Designing a nanobody against Devosia NrdH-redoxin

An arginine on an exposed loop marks this site on NrdH-redoxin, a small redox protein from Devosia. It offers a binder both a positive charge and a stretch of backbone to pair with, and it has a valine on either side.

The target, possibly one domain of the protein: MQTSSSTTIEIYTTPTCPDCRQLKAWFDQLGIPFEEHDLARPGVAEQAKARTGVRVAPITVVGTKVYYGTHDTQRARLRQDWPGLFGSGR

The starting nanobody: QVQLVESGGGLVQAGGSLRLSCAASERIDSFDFMGWFRQAPGKEREFVAAIIWDVGLTDYADSVKGRFTISRDNNKNTISLQMNSLKPEDTAVYYCAAETGLYSLSGAGDIRHWGQGTQVTVSS

The two are predicted to dock like this:
């Protein structure tokens, strides 16, 4: 798998995660491509914990930075850290 | 089997405060997630607040941010929810939840360990 972006965006989710659905919808609304990792698949939760320190969805990884918490908390931090990518407003 | 027991519910006037507690049968820092959900009649169980131990994160549903505070007391092996500036729309059964397996922060469907619930009623 390849990306042409210099910044990769990944999200760890579960099938029933409301915040995950809202984050993905937000990425889609902004036209931002991302890779999704399903924590329900074997080994993924362990990989997420080893990589990020947590296995509580949603977990967003942008480059080397990791974001946790509700979709609102993550959106606020993502906009603050990456305004060129996520925008600073509407 | 994990046992969770809520206490502290009751009837309170709008603008008032309540403090809920949840006692766990296992060490509270052995879970990846502990938190509070609530369910009003005719509605789905919704996320209120959580602690993610490994990163020290506490987080809240938007509807309660600034009014509710989740905390822990390792000596009593409990978590608590301080609820201030209560509104009639906060009326619900409040459930303590904990999880160590496959789970999401606000996903009630992923959670296997629940308390029996404590009723909070906020009168106008």
């Amino acid at each position: 798998m390849q990306t042409s972006s210099s910044t990769t965006i990944e999200i760890y989710t579960t099938p029933t995660c409301p915040d995950c659905r809202q984050l993905k919808a937000w990425f889609d609304q902004l036209g931002i491509p991302f890779e999704e990792h399903d924590l329900a698949r074997p080994g993924v939760a362990e990989q997420a914990k080893a990589r990020t320190g947590v296995r509580v969805a949603p977990i967003t990884v942008v480059g080397t930075k990791v974001y946790y918490g509700t979709h609102d908390t993550q959106r606020a931090r993502l906009r603050q850290d990456w305004p060129g990518l996520f925008g600073s407003g509407r | 089997q994990v046992q969770l027991v809520e206490s502290g519910g009751g009837l309170v006037q709008a603008g008032g405060s309540l403090r809920l507690s949840c006692a766990a049968s296992e060490r509270i820092d052995s879970f990846d997630f502990m938190g509070w959900f609530r369910q009003a009649p005719g509605k789905e169980r919704e996320f209120v607040a959580a602690i993610i131990w490994d990163v020290g994160l506490t987080d809240y549903a938007d509807s309660v941010k600034g009014r509710f505070t989740i905390s822990r007391d390792n000596n009593k092996n409990t978590i608590s929810l301080q609820m201030n500036s209560l509104k009639p729309e906060d009326t619900a059964v409040y459930y303590c939840a904990a999880e160590t397996g496959l789970y999401s922060l606000s996903g009630a469907g992923d959670i296997r360990h629940w308390g029996q619930g404590t009723q909070v009623t906020v009168s106008s």

Residues are numbered sequentially along each chain, not by an antibody scheme. Every structure and outcome here is a computer's prediction, and none is a laboratory measurement.

That arginine is the target's Arg55. The nanobody's CDR1 meets it and nearby Lys49, CDR2 covers the target's Val54, Val56 and Tyr68, and CDR3 runs along the loop toward Thr14, Cys17 and Asp19. Each round alters the incumbent, the best design so far, and is judged against it. Changes are always in the nanobody, and the residues they touch belong to the target.

The first round puts threonine in place of Ile52, which rests on Val56, and serine in place of Val55, which lies against Val54 and Tyr68. Predicted affinity falls steeply, and no reliable pose emerges. Both CDR2 changes trade hydrocarbon for a hydroxyl, probably a poor match for this nonpolar patch.

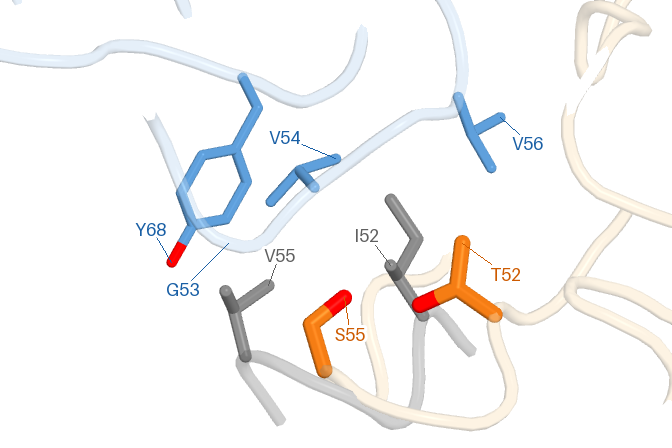
Threonine replacing Ile52 and serine replacing Val55 near the target's Val54, Val56 and Tyr68, with old side chains gray, new ones orange and target residues blue. Here and below, any dashes link polar atoms that lie close in one sampled model; the text follows the consensus of the predictions, so the two can differ.

Round two tries glutamate in place of Phe33, which grazes Val56, and tyrosine in place of Leu102, which sits against Thr14, Leu39 and Ala40. The pair is predicted to be strongly deleterious. The nanobody cannot be placed with confidence. A charge beside a valine may be costly, but the two effects are not separated.

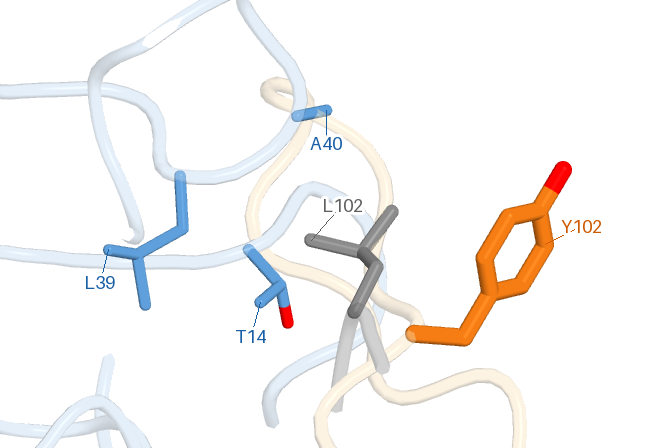
Tyrosine replacing Leu102, laid onto the earlier design's pose, by the target's Thr14, Leu39 and Ala40.

Next come methionine in place of Ile52, the Val56 contact, and arginine in place of Ser106, which hydrogen-bonds to Asp19. Together they are predicted to destabilize the complex, and the pose is uncertain. Arginine could in principle pair with Asp19, but it may be too long for a gap that serine spans.

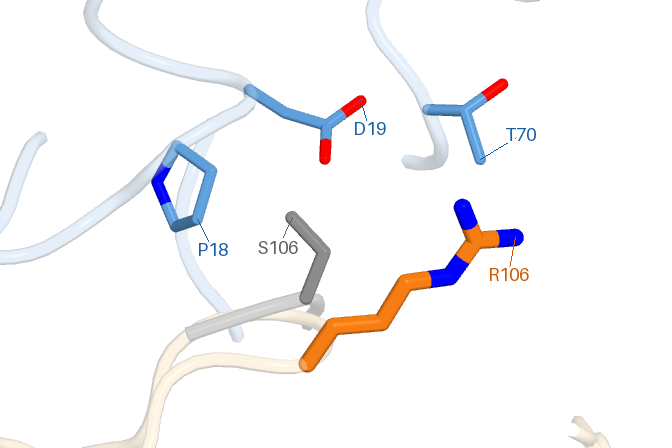
Arginine replacing Ser106 near the target's Pro18, Asp19 and Thr70.

Round four combines tyrosine in place of Leu102, over Thr14, Leu39 and Ala40, with aspartate in place of Gly107, which just brushes Pro18. Predicted affinity rises sharply, and this becomes the incumbent. Tyr102 keeps leucine's contacts and reaches Ala45, while Asp107 hydrogen-bonds to Thr16 and leans on it and Pro18. The nanobody's Tyr103 also gains a backbone hydrogen bond to Arg55. Either change may help seat CDR3, and tyrosine's presence here casts suspicion on the glutamate of round two.

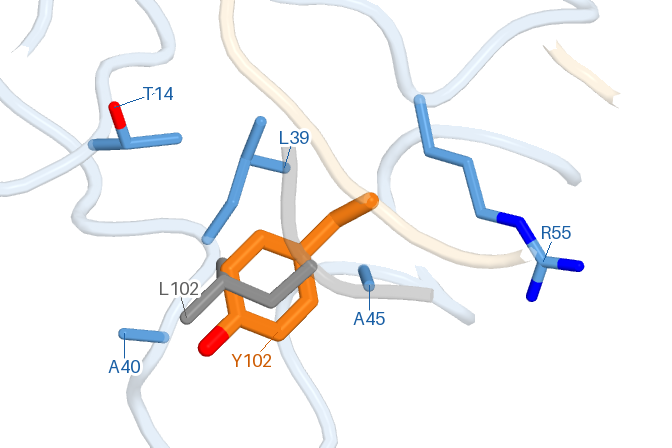
Tyrosine replacing Leu102 among the target's Thr14, Leu39, Ala40, Ala45 and Arg55.

Round five has histidine in place of Ser104, which hydrogen-bonds to Thr14 and touches Cys17. The change is predicted to be highly deleterious. Histidine retains both contacts and adds Thr16 and Ala57, but the nanobody's Asp107 loses its bond to Thr16. The ring probably crowds a tight spot and displaces a neighbor.

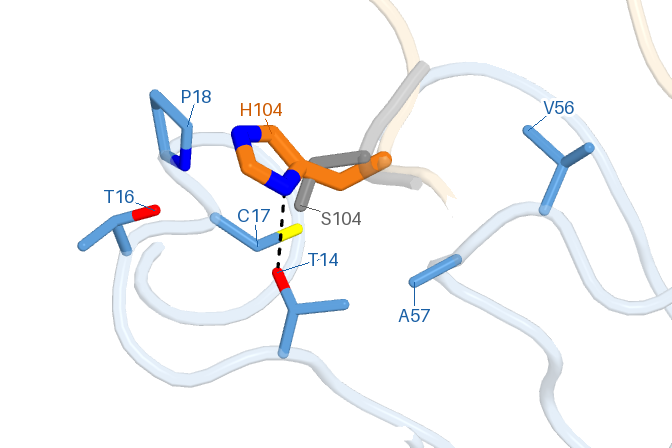
Histidine replacing Ser104 beside the target's Thr14, Thr16, Cys17 and Ala57.

In round six, asparagine goes in place of Asp32, which forms salt bridges to Lys49 and Arg55. Predicted affinity falls a long way, leaving no dependable pose. The two side chains have nearly the same shape, so the lost negative charge is the likely cause.

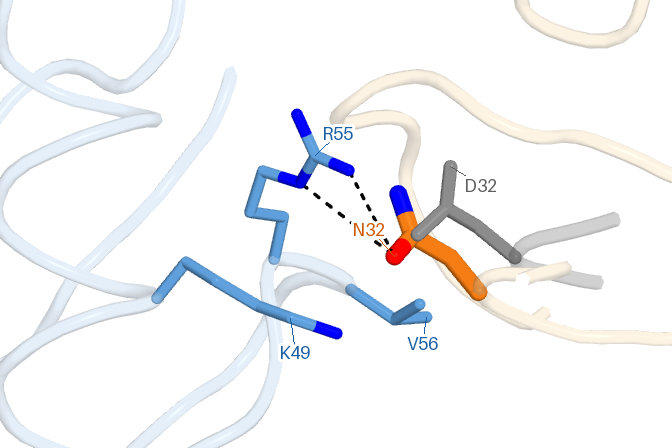
Asparagine replacing Asp32 facing the target's Lys49 and Arg55.

Round seven puts valine in place of Tyr103, which lies on Val56 and pairs its backbone with Arg55 and Ala57. This is predicted to stabilize the complex and is carried forward. Valine preserves all of those interactions. The nanobody's Phe33 now settles on Val56, though its Phe47 leaves Thr70 and its Asp59 stops packing on Thr73. A branched side chain favors an extended backbone, which may suit this strand-like pairing.

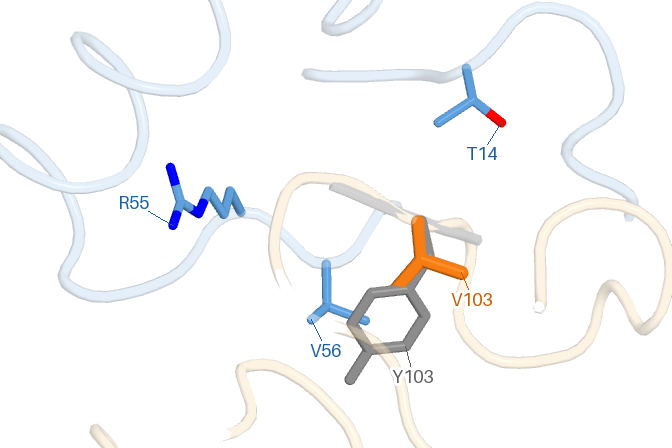
Valine replacing Tyr103 near the target's Thr14, Arg55 and Val56.

Round eight brings tryptophan in place of Phe33 and tyrosine in place of Val103, both on Val56, plus tyrosine in place of Val55, against Val54 and Tyr68. The set is predicted to destabilize the complex severely, and no convincing pose is found. Three larger side chains may overfill the space around the target's valines.

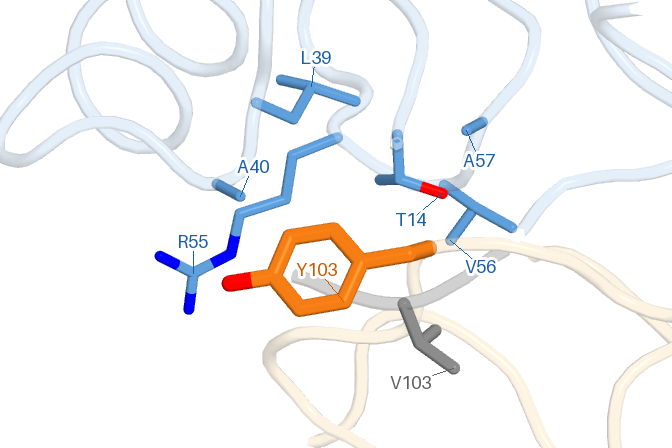
Tyrosine replacing Val103 by the target's Arg55, Val56 and Ala57.

Round nine tests isoleucine in place of Tyr102, which covers Thr14, Leu39, Ala40 and Ala45, and tyrosine in place of Ser104, next to Thr14 and Cys17. Predicted affinity falls heavily. There is no trustworthy pose to inspect, but a ring at 104 recalls the histidine, and isoleucine probably covers less than tyrosine.

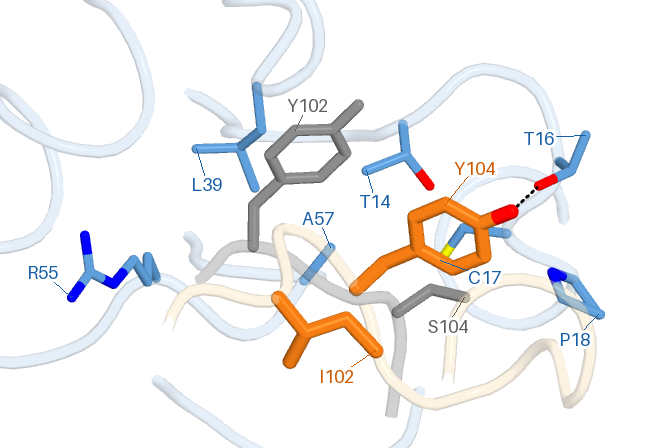
Tyrosine replacing Ser104 and isoleucine replacing Tyr102 near the target's Thr14, Cys17 and Leu39.

Round ten puts aspartate in place of Tyr102, on that same four-residue patch. The prediction is strongly deleterious. Aspartate touches only Leu39 and Ala45, so it appears to give up coverage while bringing charge to a largely nonpolar surface.

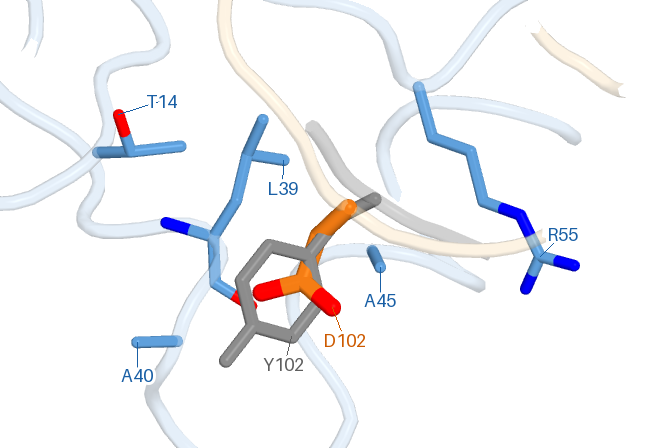
Aspartate replacing Tyr102 by the target's Thr14, Leu39, Ala40 and Ala45.

Round eleven restores leucine in place of Tyr102, over the Leu39 patch, and tyrosine in place of Val103, on Val56. A large fall in predicted affinity follows, with the pose left unresolved. This variant is the starting design plus Asp107, which suggests that the aspartate alone cannot account for the gains.

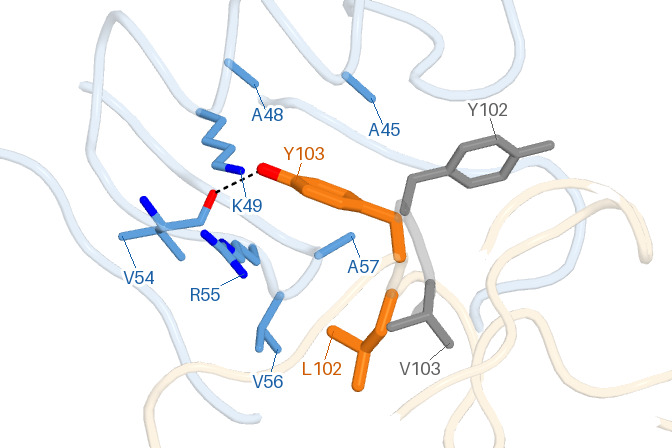
Tyrosine replacing Val103 and leucine replacing Tyr102 near the target's Ala45, Arg55, Val56 and Ala57.

Round twelve has tyrosine in place of Phe33, on Val56, isoleucine in place of Trp53, which has no lasting contact, and leucine in place of Val55, against Val54 and Tyr68. The trio is predicted to be beneficial and becomes the incumbent. Each position keeps its partners, Ile53 still has none, and the nanobody's Leu105 loses touch with Val56. The contacts do not explain the gain.

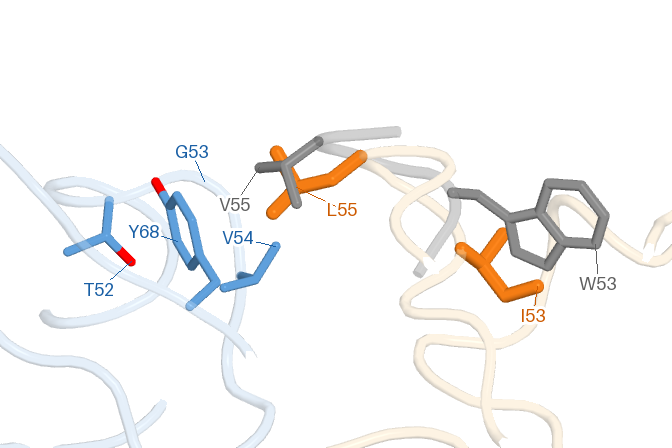
Leucine replacing Val55 and isoleucine replacing Trp53 near the target's Gly53, Val54 and Tyr68.

On this background, round thirteen puts aspartate in place of Tyr102, which still spans Thr14, Leu39, Ala40 and Ala45. Predicted affinity falls. Only the Leu39 contact survives, again suggesting that a short, charged side chain serves this patch poorly.

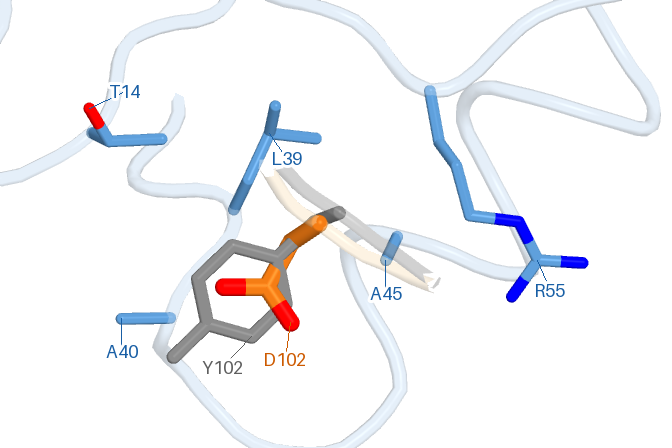
Aspartate replacing Tyr102 near the target's Leu39, Ala40, Ala45 and Arg55.

Round fourteen uses asparagine in place of Asp32, the partner of Lys49 and Arg55, and glycine in place of Asp54, which also pairs with Lys49. The changes are predicted to destabilize the complex. Asn32 still rests on Arg55, but Gly54 has no steady contact and the salt bridges are gone, probably leaving the basic pair poorly compensated.

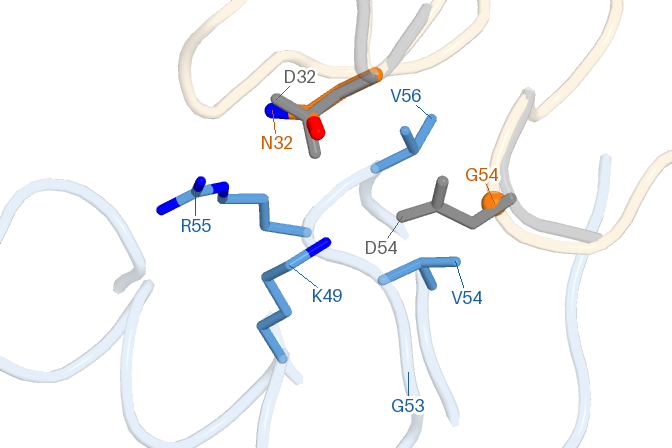
Asparagine replacing Asp32 and glycine replacing Asp54 by the target's Lys49 and Arg55.

In round fifteen, alanine goes in place of Asp59, which hydrogen-bonds to Thr70 and Thr73, tryptophan in place of Tyr102 on the Leu39 patch, and glycine in place of Ser104, beside Thr14 and Cys17. The combination is predicted to be neutral, so the incumbent stays. Ala59 and Gly104 hardly reach the target, whereas Trp102 adds Pro15 and the nanobody's Leu105 picks up Val56 and Thr70. Gains and losses may cancel.

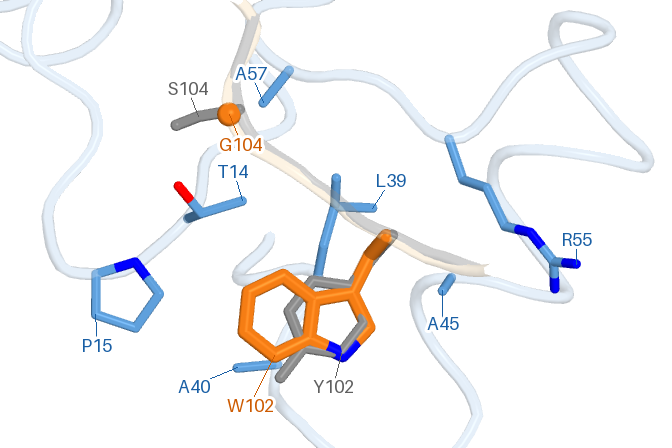
Tryptophan replacing Tyr102 and glycine replacing Ser104 near the target's Thr14, Pro15, Leu39 and Ala57.

Round sixteen puts phenylalanine in place of Ile52, now on Val54 and Val56, alanine in place of Gly101, which skims Arg55, and glutamine in place of Leu105, which touches Gly69 and pairs its backbone with Ala57. Predicted affinity falls sharply, and no clear pose remains. Crowding at 52 or 101, or polarity at 105, could each be responsible.

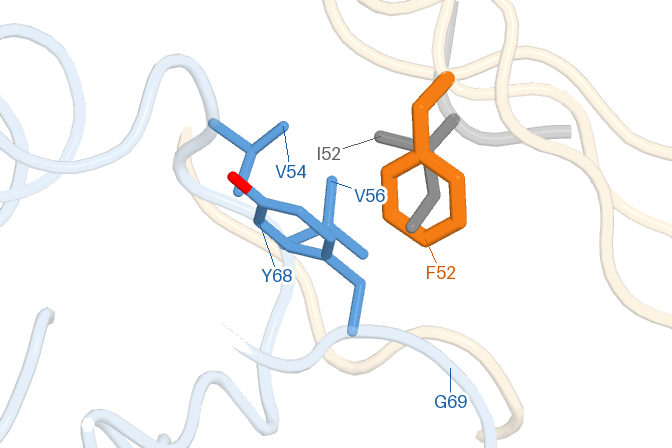
Phenylalanine replacing Ile52 among the target's Val54, Val56, Tyr68 and Gly69.

Round seventeen pairs aspartate in place of Tyr102, over the Leu39 patch, with glutamate in place of Leu105, against Gly69. This is predicted to destabilize the complex greatly, with no credible pose. Aspartate at 102 is already unfavorable by itself, so the glutamate's share is unknown.

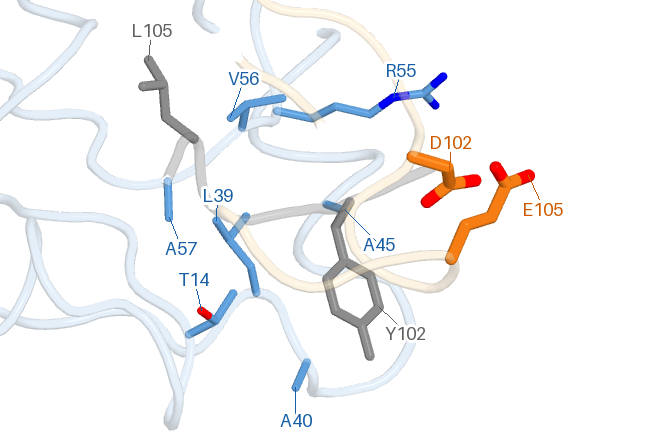
Aspartate replacing Tyr102 and glutamate replacing Leu105 near the target's Leu39, Ala40, Val56 and Ala57.

Round eighteen tries threonine in place of Asp54, the Lys49 partner, and phenylalanine in place of Val103, on Val56. The pair is predicted to be deleterious. Thr54 exchanges the salt bridge for a hydrogen bond to the backbone of Gly53, and Phe103 keeps valine's contacts. Elsewhere, the nanobody's Tyr33 leaves Val56 and its Asp110 loses a bond to Thr14, despite added packing by its Phe47, Asp59 and Leu105. Both the lost charge and the ring may contribute.

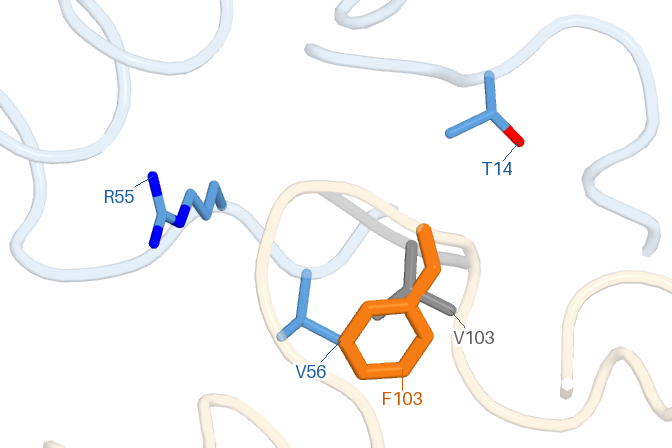
Phenylalanine replacing Val103 by the target's Thr14, Arg55 and Val56.

Round nineteen puts phenylalanine in place of Leu105, which touches Gly69 and bonds through its backbone to Ala57. Predicted affinity is essentially unchanged, and the incumbent stands. The backbone bond persists while the ring rests on Val56 and Thr70 instead, so there seems to be room for either nonpolar residue.

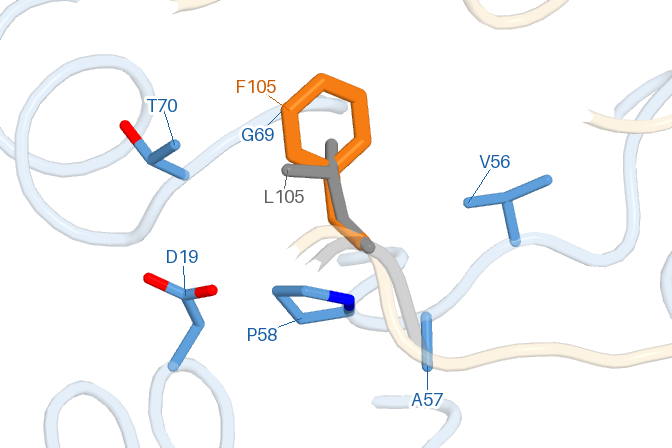
Phenylalanine replacing Leu105 near the target's Val56, Ala57, Gly69 and Thr70.

The best design is therefore the one from round twelve, carrying Tyr33, Ile53, Leu55, Tyr102, Val103 and Asp107. Its interface is modelled with confidence, and its predicted affinity is far above that of the start.

Its sequence: QVQLVESGGGLVQAGGSLRLSCAASERIDSFDYMGWFRQAPGKEREFVAAIIIDLGLTDYADSVKGRFTISRDNNKNTISLQMNSLKPEDTAVYYCAAETGYVSLSDAGDIRHWGQGTQVTVSS

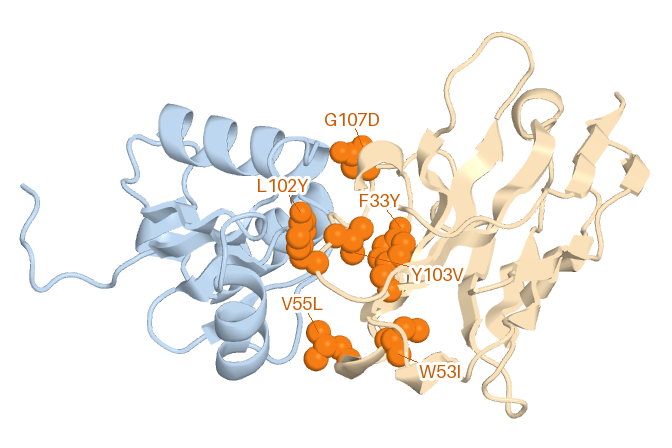
The whole final complex, with the target pale blue, the nanobody pale orange and side chains that differ from the start as orange spheres.

For this target, the predictions favor acidic residues at nanobody positions 32 and 54 to meet Lys49 and Arg55, with the firmer evidence at 32. They favor medium-sized aliphatic residues at 52 and 55 and phenylalanine or tyrosine at 33, around the target's Val54, Val56 and Tyr68. In CDR3, they favor a broad aromatic at 102 over the Leu39 patch, valine at 103 with its backbone paired to Arg55 and Ala57, a small residue at 104, and leucine or phenylalanine at 105. The nanobody's Ser106, Asp107 and Asp110 supply hydrogen bonds to Asp19, Thr16 and Thr14, though their individual worth is not established. The predictions argue against neutralizing Asp32, putting a ring at 104 or an acid at 102 and, less certainly, bringing polar groups or much extra bulk against the target's valines.